Biochemist: The target is a sporulation protein from Deinococcus, possibly a single domain of it: MGFLKKMMAAIGVGGAKVDARVNNPSLRAGDTLTGVLAVQGGSVEQRIERINLGLATRYRHDDTHVTHQLTRAQVVPAFDLRAGETREFPFSLPVPLDTPLSLPGTQVWLATDADIAGAADPGDQDHLQILPSREAETLIMAAQRLGFSLSGSEIEHHHGRVAQELAFRPRTGSTAWPRSR

The starting minibinder is: MNIKDMDAKIRLQFLGSERVGDDILIDRERITITFRNKDEEIKIIFNITKRKSLKGKEKPKITVNVEVEIKKLN

Structural biologist: The structures and binding effects discussed here, however plausible, are computed rather than measured.

Biochemist: What does Met6Ala + Arg11Glu do to the binder?

Structural biologist: It is predicted to impair binding. Arg11, on the binder's first strand, forms a salt bridge with target Glu156, and glutamate replaces that attraction with a like charge, the likely cost. Loop residue 6 only grazes the target either way, while binder Ile3 loses its contact with target Leu146.

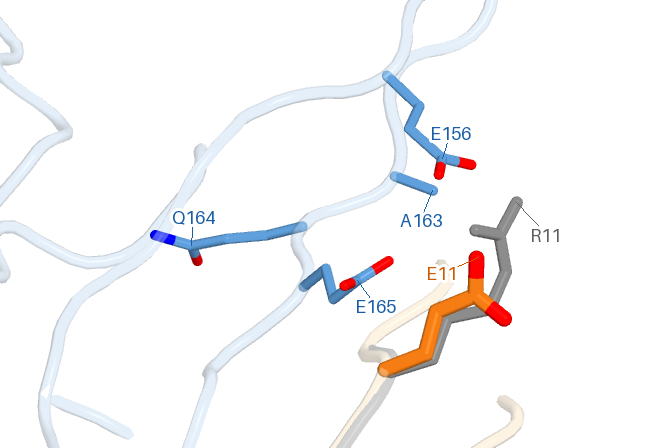
Arg11Glu near target Glu156 and Glu165, with the old side chain gray, the new one orange and target residues blue. Throughout, dashed lines are the polar contacts of just the one model drawn; only those that persist from model to model count as bonds in the text.

Biochemist: And Lys9Arg + Leu12Met?

Structural biologist: The calculation strongly disfavors it. The contacts don't explain why: Arg9 gains a salt bridge with target Glu165, and Met12 keeps leucine's packing against target Leu101 and Leu166 and its backbone hydrogen bond with Gln164. Flexible methionine may fit less well than branched leucine, but the two mutations cannot be separated.

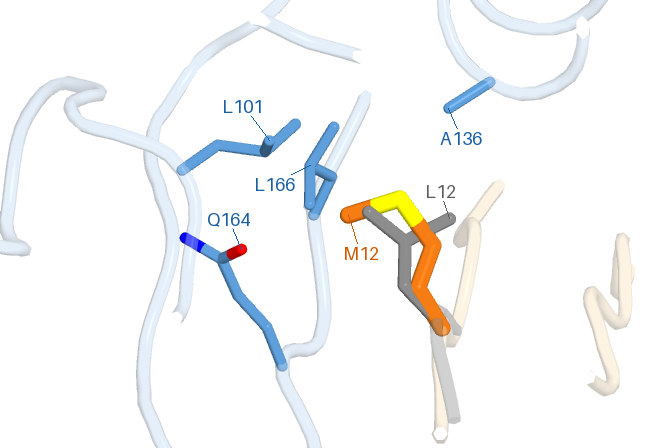
Leu12Met among target Leu101, Ala136, Gln164 and Leu166.

Biochemist: How does Lys4Met + Ser17Phe fare?

Structural biologist: It is expected to reduce affinity sharply, and no reliable bound arrangement emerges. Lys4, in a loop, and Ser17, on the first strand, originally just brush target Pro170 and Leu97, respectively. Such marginal contacts do not account for the loss.

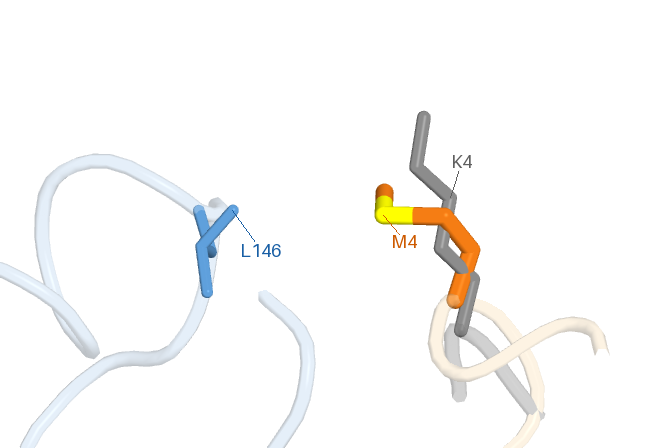
Lys4Met with target Leu146.

Biochemist: What about Arg11Asp + Ile33Leu?

Structural biologist: That mutant is predicted to impair binding severely. Asp11 gives up the salt bridge and sits near two target acids, Glu156 and Glu165, again suggesting repulsion. On the second strand, Leu33 rests against target Leu139 as isoleucine does, though its different shape could also matter.

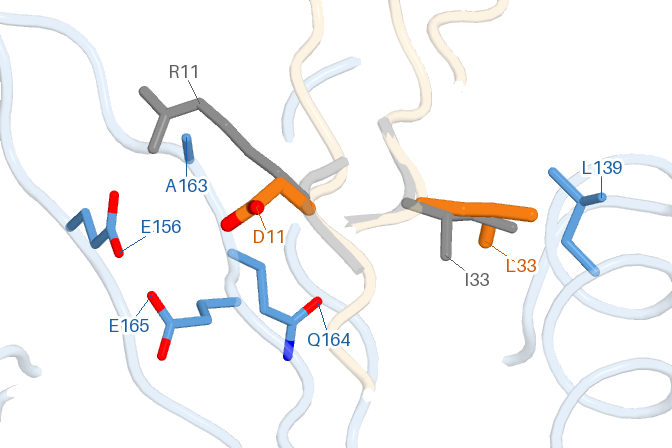
Arg11Asp + Ile33Leu with target Leu139, Glu156 and Glu165.

Biochemist: And Arg11Lys + Glu29Arg + Ile48Leu?

Structural biologist: The calculation disfavors it. Lys11 keeps the salt bridge with target Glu156, and Leu48, on the third strand, still meets target Glu135. Arg29 removes a like charge near Glu135 and hydrogen-bonds to the backbone of target Leu97. All that looks reasonable, so the cause is unclear.

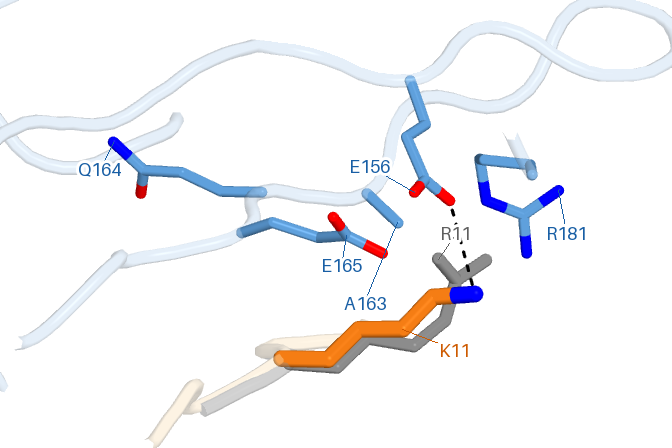
Arg11Lys near target Glu156 and Glu165.

Biochemist: What happens with Lys9Phe + Phe14Met?

Structural biologist: Expected affinity falls steeply. Phe9 lies against target Glu165 and Ala167, which lysine only skims. Met14 stays on target Leu97 and Asp98 and adds a backbone hydrogen bond to Arg161. Losing the broad ring at 14 may hurt, as may putting a hydrophobic ring beside an acid at 9.

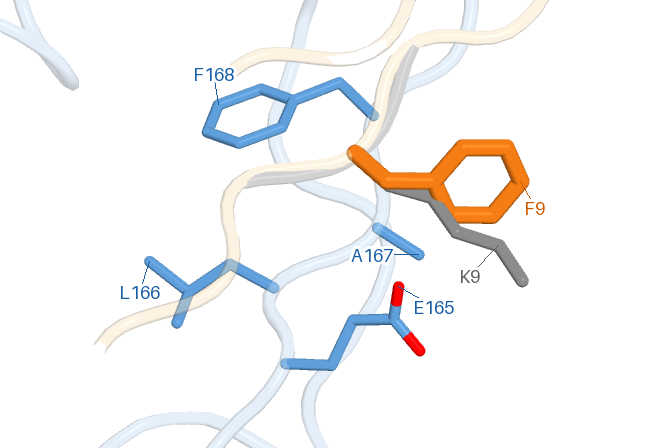
Lys9Phe alongside target Glu165, Leu166, Ala167 and Phe168.

Biochemist: How about Met1Leu + Ala8Leu + Glu29Phe?

Structural biologist: This is predicted to improve binding, and it becomes the best design so far, with all three mutations carried forward. Leu8 keeps alanine's contact with target Phe148 and backbone hydrogen bond with Phe168, and now packs against Phe168 too. Phe29 trades a like charge near target Glu135 for packing on Leu97. Binder Asp27 also reaches Leu97 and Phe14 gains target Arg161, although Ile3 leaves target Leu146. Residue 1 makes no lasting contact, so better hydrophobic coverage at 8, 29 or both is the likely explanation.

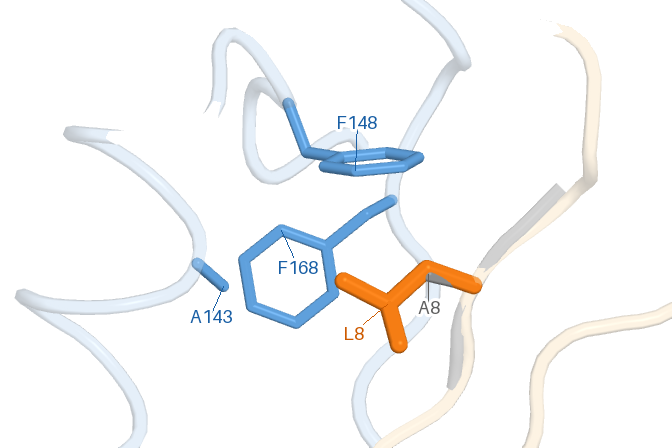
Ala8Leu beside target Ala143, Phe148 and Phe168.

Biochemist: On that background, what does Arg11Lys + Phe14Leu do?

Structural biologist: It is strongly disfavored by the calculation. Lys11 still pairs with target Glu156, but Leu14 keeps only Asp98, letting go of target Leu97 and Arg161. Binder Ile10 and Leu12 also lose target Ile140 and Leu101, respectively. The ring may help seat the whole strand, though lysine could share the blame.

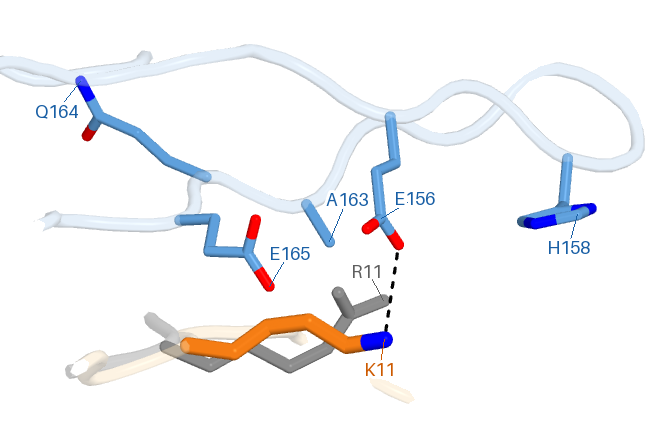
Arg11Lys near target Glu156, His158 and Glu165.

Biochemist: And Lys4Met + Phe14Ile + Phe35Met?

Structural biologist: Predicted binding is much weaker, with no dependable placement on the target. The mutant removes Phe14's ring from target Leu97, Asp98 and Arg161, and Phe35's from target Phe148. Lys4Met also appears in the earlier mutant that could not be placed, so no single cause stands out.

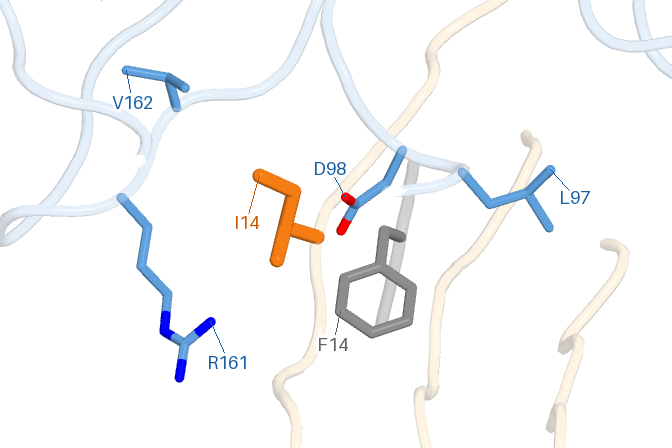
Phe14Ile with target Leu97, Asp98 and Arg161.

Biochemist: What about Phe14Val + Gly16Ala?

Structural biologist: It is expected to reduce affinity greatly. Val14 touches target Leu97 and Asp98 but misses Arg161, and Ala16 loses glycine's faint contact with that arginine. Binder Ile10 and Leu12 again lose packing, as with leucine at 14, which suggests that a smaller side chain there loosens the strand.

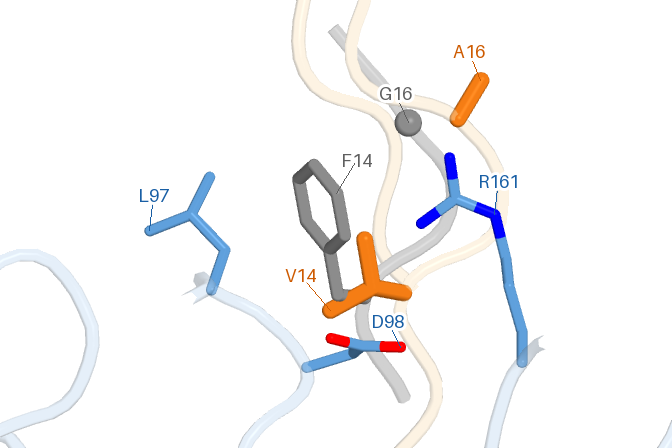
Phe14Val + Gly16Ala near target Leu97, Asp98 and Arg161.

Biochemist: How does Leu8Phe + Leu15Glu + Phe35Tyr fare?

Structural biologist: The calculation heavily disfavors it and cannot settle on a bound arrangement. Leu8 and Phe35 both lie against target Phe148, so enlarging them together might crowd that patch. Leu15 only brushes target Arg161. Without a trustworthy structure, crowding remains a guess.

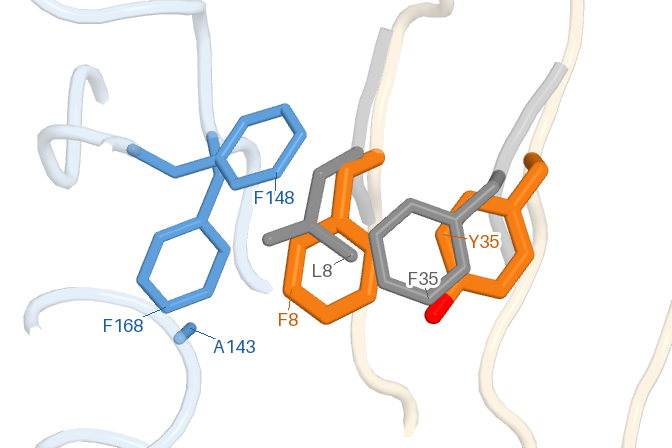
Leu8Phe + Phe35Tyr with target Ala143, Phe148 and Phe168.

Biochemist: And Phe14Ser + Gly16Gln?

Structural biologist: This pair is predicted to impair binding badly. Ser14 hydrogen-bonds to target Asp98 but abandons Leu97 and Arg161, while binder Leu12 loses its packing on target Leu166. Gln16, like glycine, hardly reaches Arg161. A small polar group seems a poor substitute for the ring's surface.

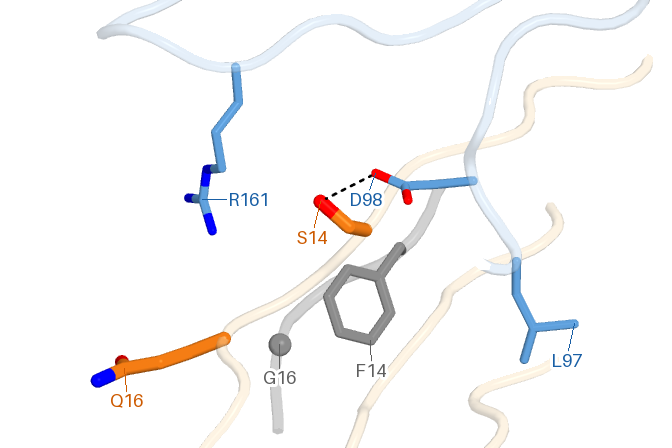
Phe14Ser + Gly16Gln near target Leu97, Asp98 and Arg161.

Biochemist: What comes of Lys4Glu + Phe29Ser?

Structural biologist: A large drop in expected affinity. Glu4 gains a salt bridge with target Arg171, which lysine merely grazes, but Ser29 loses the ring's contact with target Leu97, and binder Phe14 slips off target Arg161. The packing around Leu97 probably matters more than a charge pair from a loop.

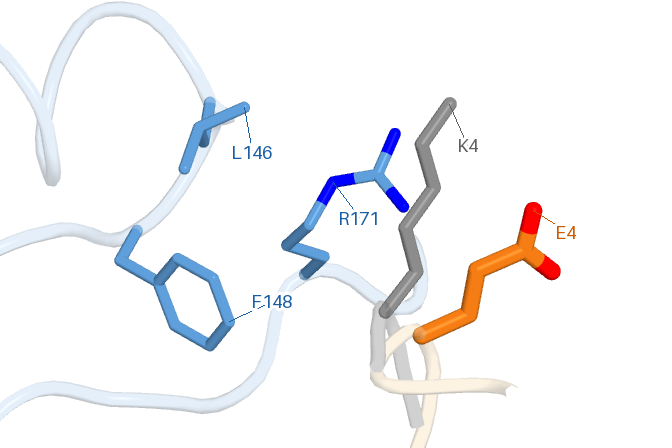
Lys4Glu with target Leu146, Phe148 and Arg171.

Biochemist: How about Gln13Glu + Ile62Val?

Structural biologist: The calculation favors it, so both mutations join the best design so far. Direct contacts offer little explanation: residue 13 only skims target Ala163, and residue 62, on the fourth strand, only skims target Glu135, before and after. Elsewhere, binder Ile3 regains target Leu146 and Leu15 forms a backbone hydrogen bond to target Arg161, so the binder may settle a little differently.

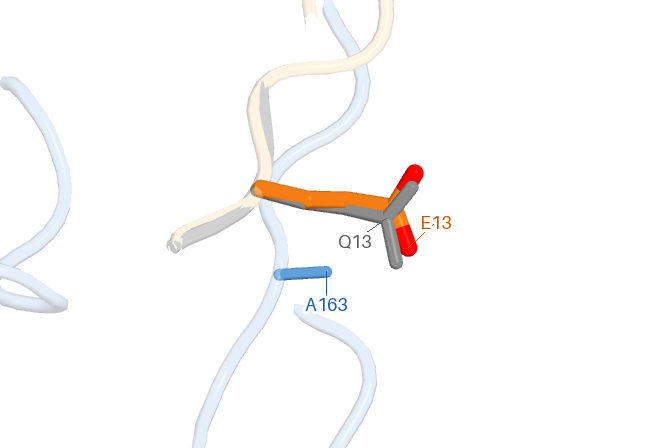
Gln13Glu beside target Ala163.

Biochemist: From there, what does Asn2Asp + Phe14Tyr + Ser17Thr do?

Structural biologist: Predicted binding is essentially unchanged, and the mutations are not kept. Tyr14 covers target Leu97, Asp98 and Arg161 just as phenylalanine does, consistent with the ring being what counts. Residue 2 stays clear of the target, and Thr17, like serine, only brushes Leu97.

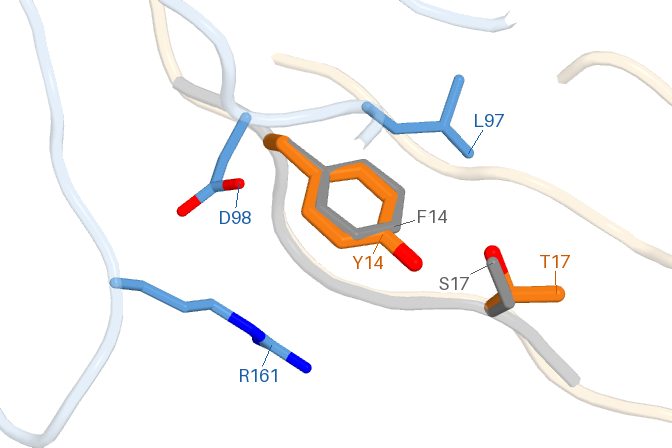
Phe14Tyr + Ser17Thr near target Leu97, Asp98 and Arg161.

Biochemist: And Lys4Arg + Phe14Tyr + Asp22Lys?

Structural biologist: The calculation shows no real preference, so the best design so far stands. Tyr14 again preserves the ring's contacts. Arg4 keeps lysine's charge and glancing contact with target Pro170, and the charge reversal at 22 falls in a loop with no lasting target contact.

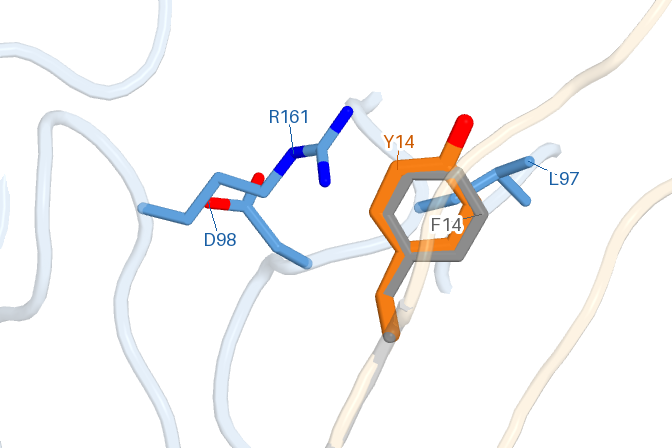
Phe14Tyr against target Leu97, Asp98 and Arg161.

Biochemist: What about Phe14Tyr + Phe35Met?

Structural biologist: Expected affinity stays about level, and neither mutation is carried forward. Tyr14 behaves as before, while Met35 loses the contact with target Phe148. That contact therefore looks dispensable here, perhaps because binder Leu8 also covers Phe148.

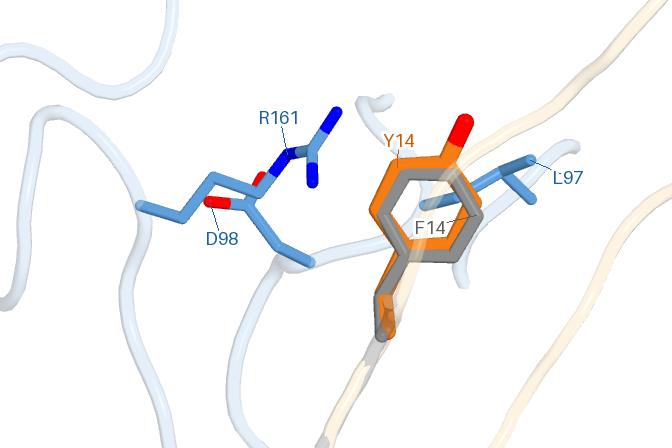
Phe14Tyr with target Leu97, Asp98 and Arg161.

Biochemist: And Glu13Leu + Ile31Lys?

Structural biologist: It is predicted to impair binding substantially. Leu13 packs more closely on target Ala163, but Lys31 loses isoleucine's hold on Glu135, Ala136 and Leu139 of a target helix. Binder Ile3, Ile10 and Phe14 shed contacts too. Despite the nearby acid, position 31 appears to need a hydrophobic side chain, though undoing Gln13Glu may contribute.

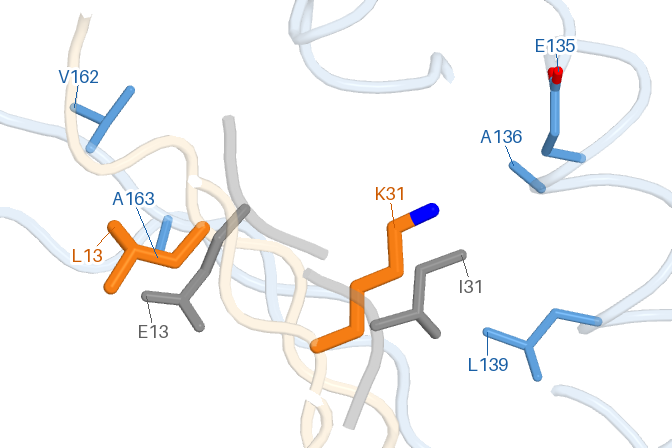
Ile31Lys + Glu13Leu with target Glu135, Ala136, Leu139 and Ala163.

Biochemist: Which design is best overall?

Structural biologist: The one carrying Met1Leu + Ala8Leu + Gln13Glu + Glu29Phe + Ile62Val. It has a confidently modelled interface and is predicted to bind far better than the starting design. Its sequence is: LNIKDMDLKIRLEFLGSERVGDDILIDRFRITITFRNKDEEIKIIFNITKRKSLKGKEKPKVTVNVEVEIKKLN

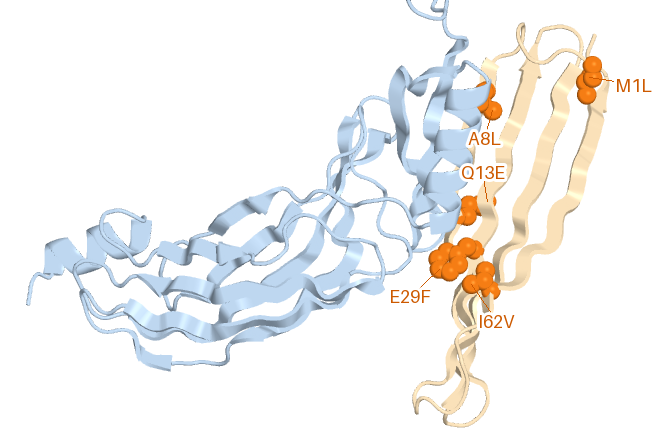
The final complex, with the target pale blue, the binder pale orange and side chains that differ from the start as orange spheres.

Biochemist: So what does this target want from a binder?

Structural biologist: The predictions favor a strand that pairs with the target's own, with backbone hydrogen bonds from binder positions 8, 10 and 12 to target Phe168, Leu166 and Gln164. Those positions suit aliphatic side chains: Leu8 against target Ala143, Phe148 and Phe168, Ile10 against Ile140 and Phe168, and Leu12 against Leu101, Ala136 and Leu166. On the strand's other face, binder Arg11 and Lys9 complement target Glu156 and Glu165.

They also favor an aromatic ring at binder position 14, phenylalanine or tyrosine, spanning target Leu97, Asp98 and Arg161, with binder Phe29 also on Leu97. Binder Ile31, Ile33 and Phe46 cover the target helix around Leu139, while Ile48 and Lys50 meet its Glu135. Binder positions 2, 22 and 35 appear more forgiving.

The calculations argue against an acid at 11, a nonaromatic residue at 14, serine at 29 and lysine at 31, although each comes paired with other mutations. Throughout, a new salt bridge or hydrogen bond does not make up for lost hydrophobic packing in predicted affinity.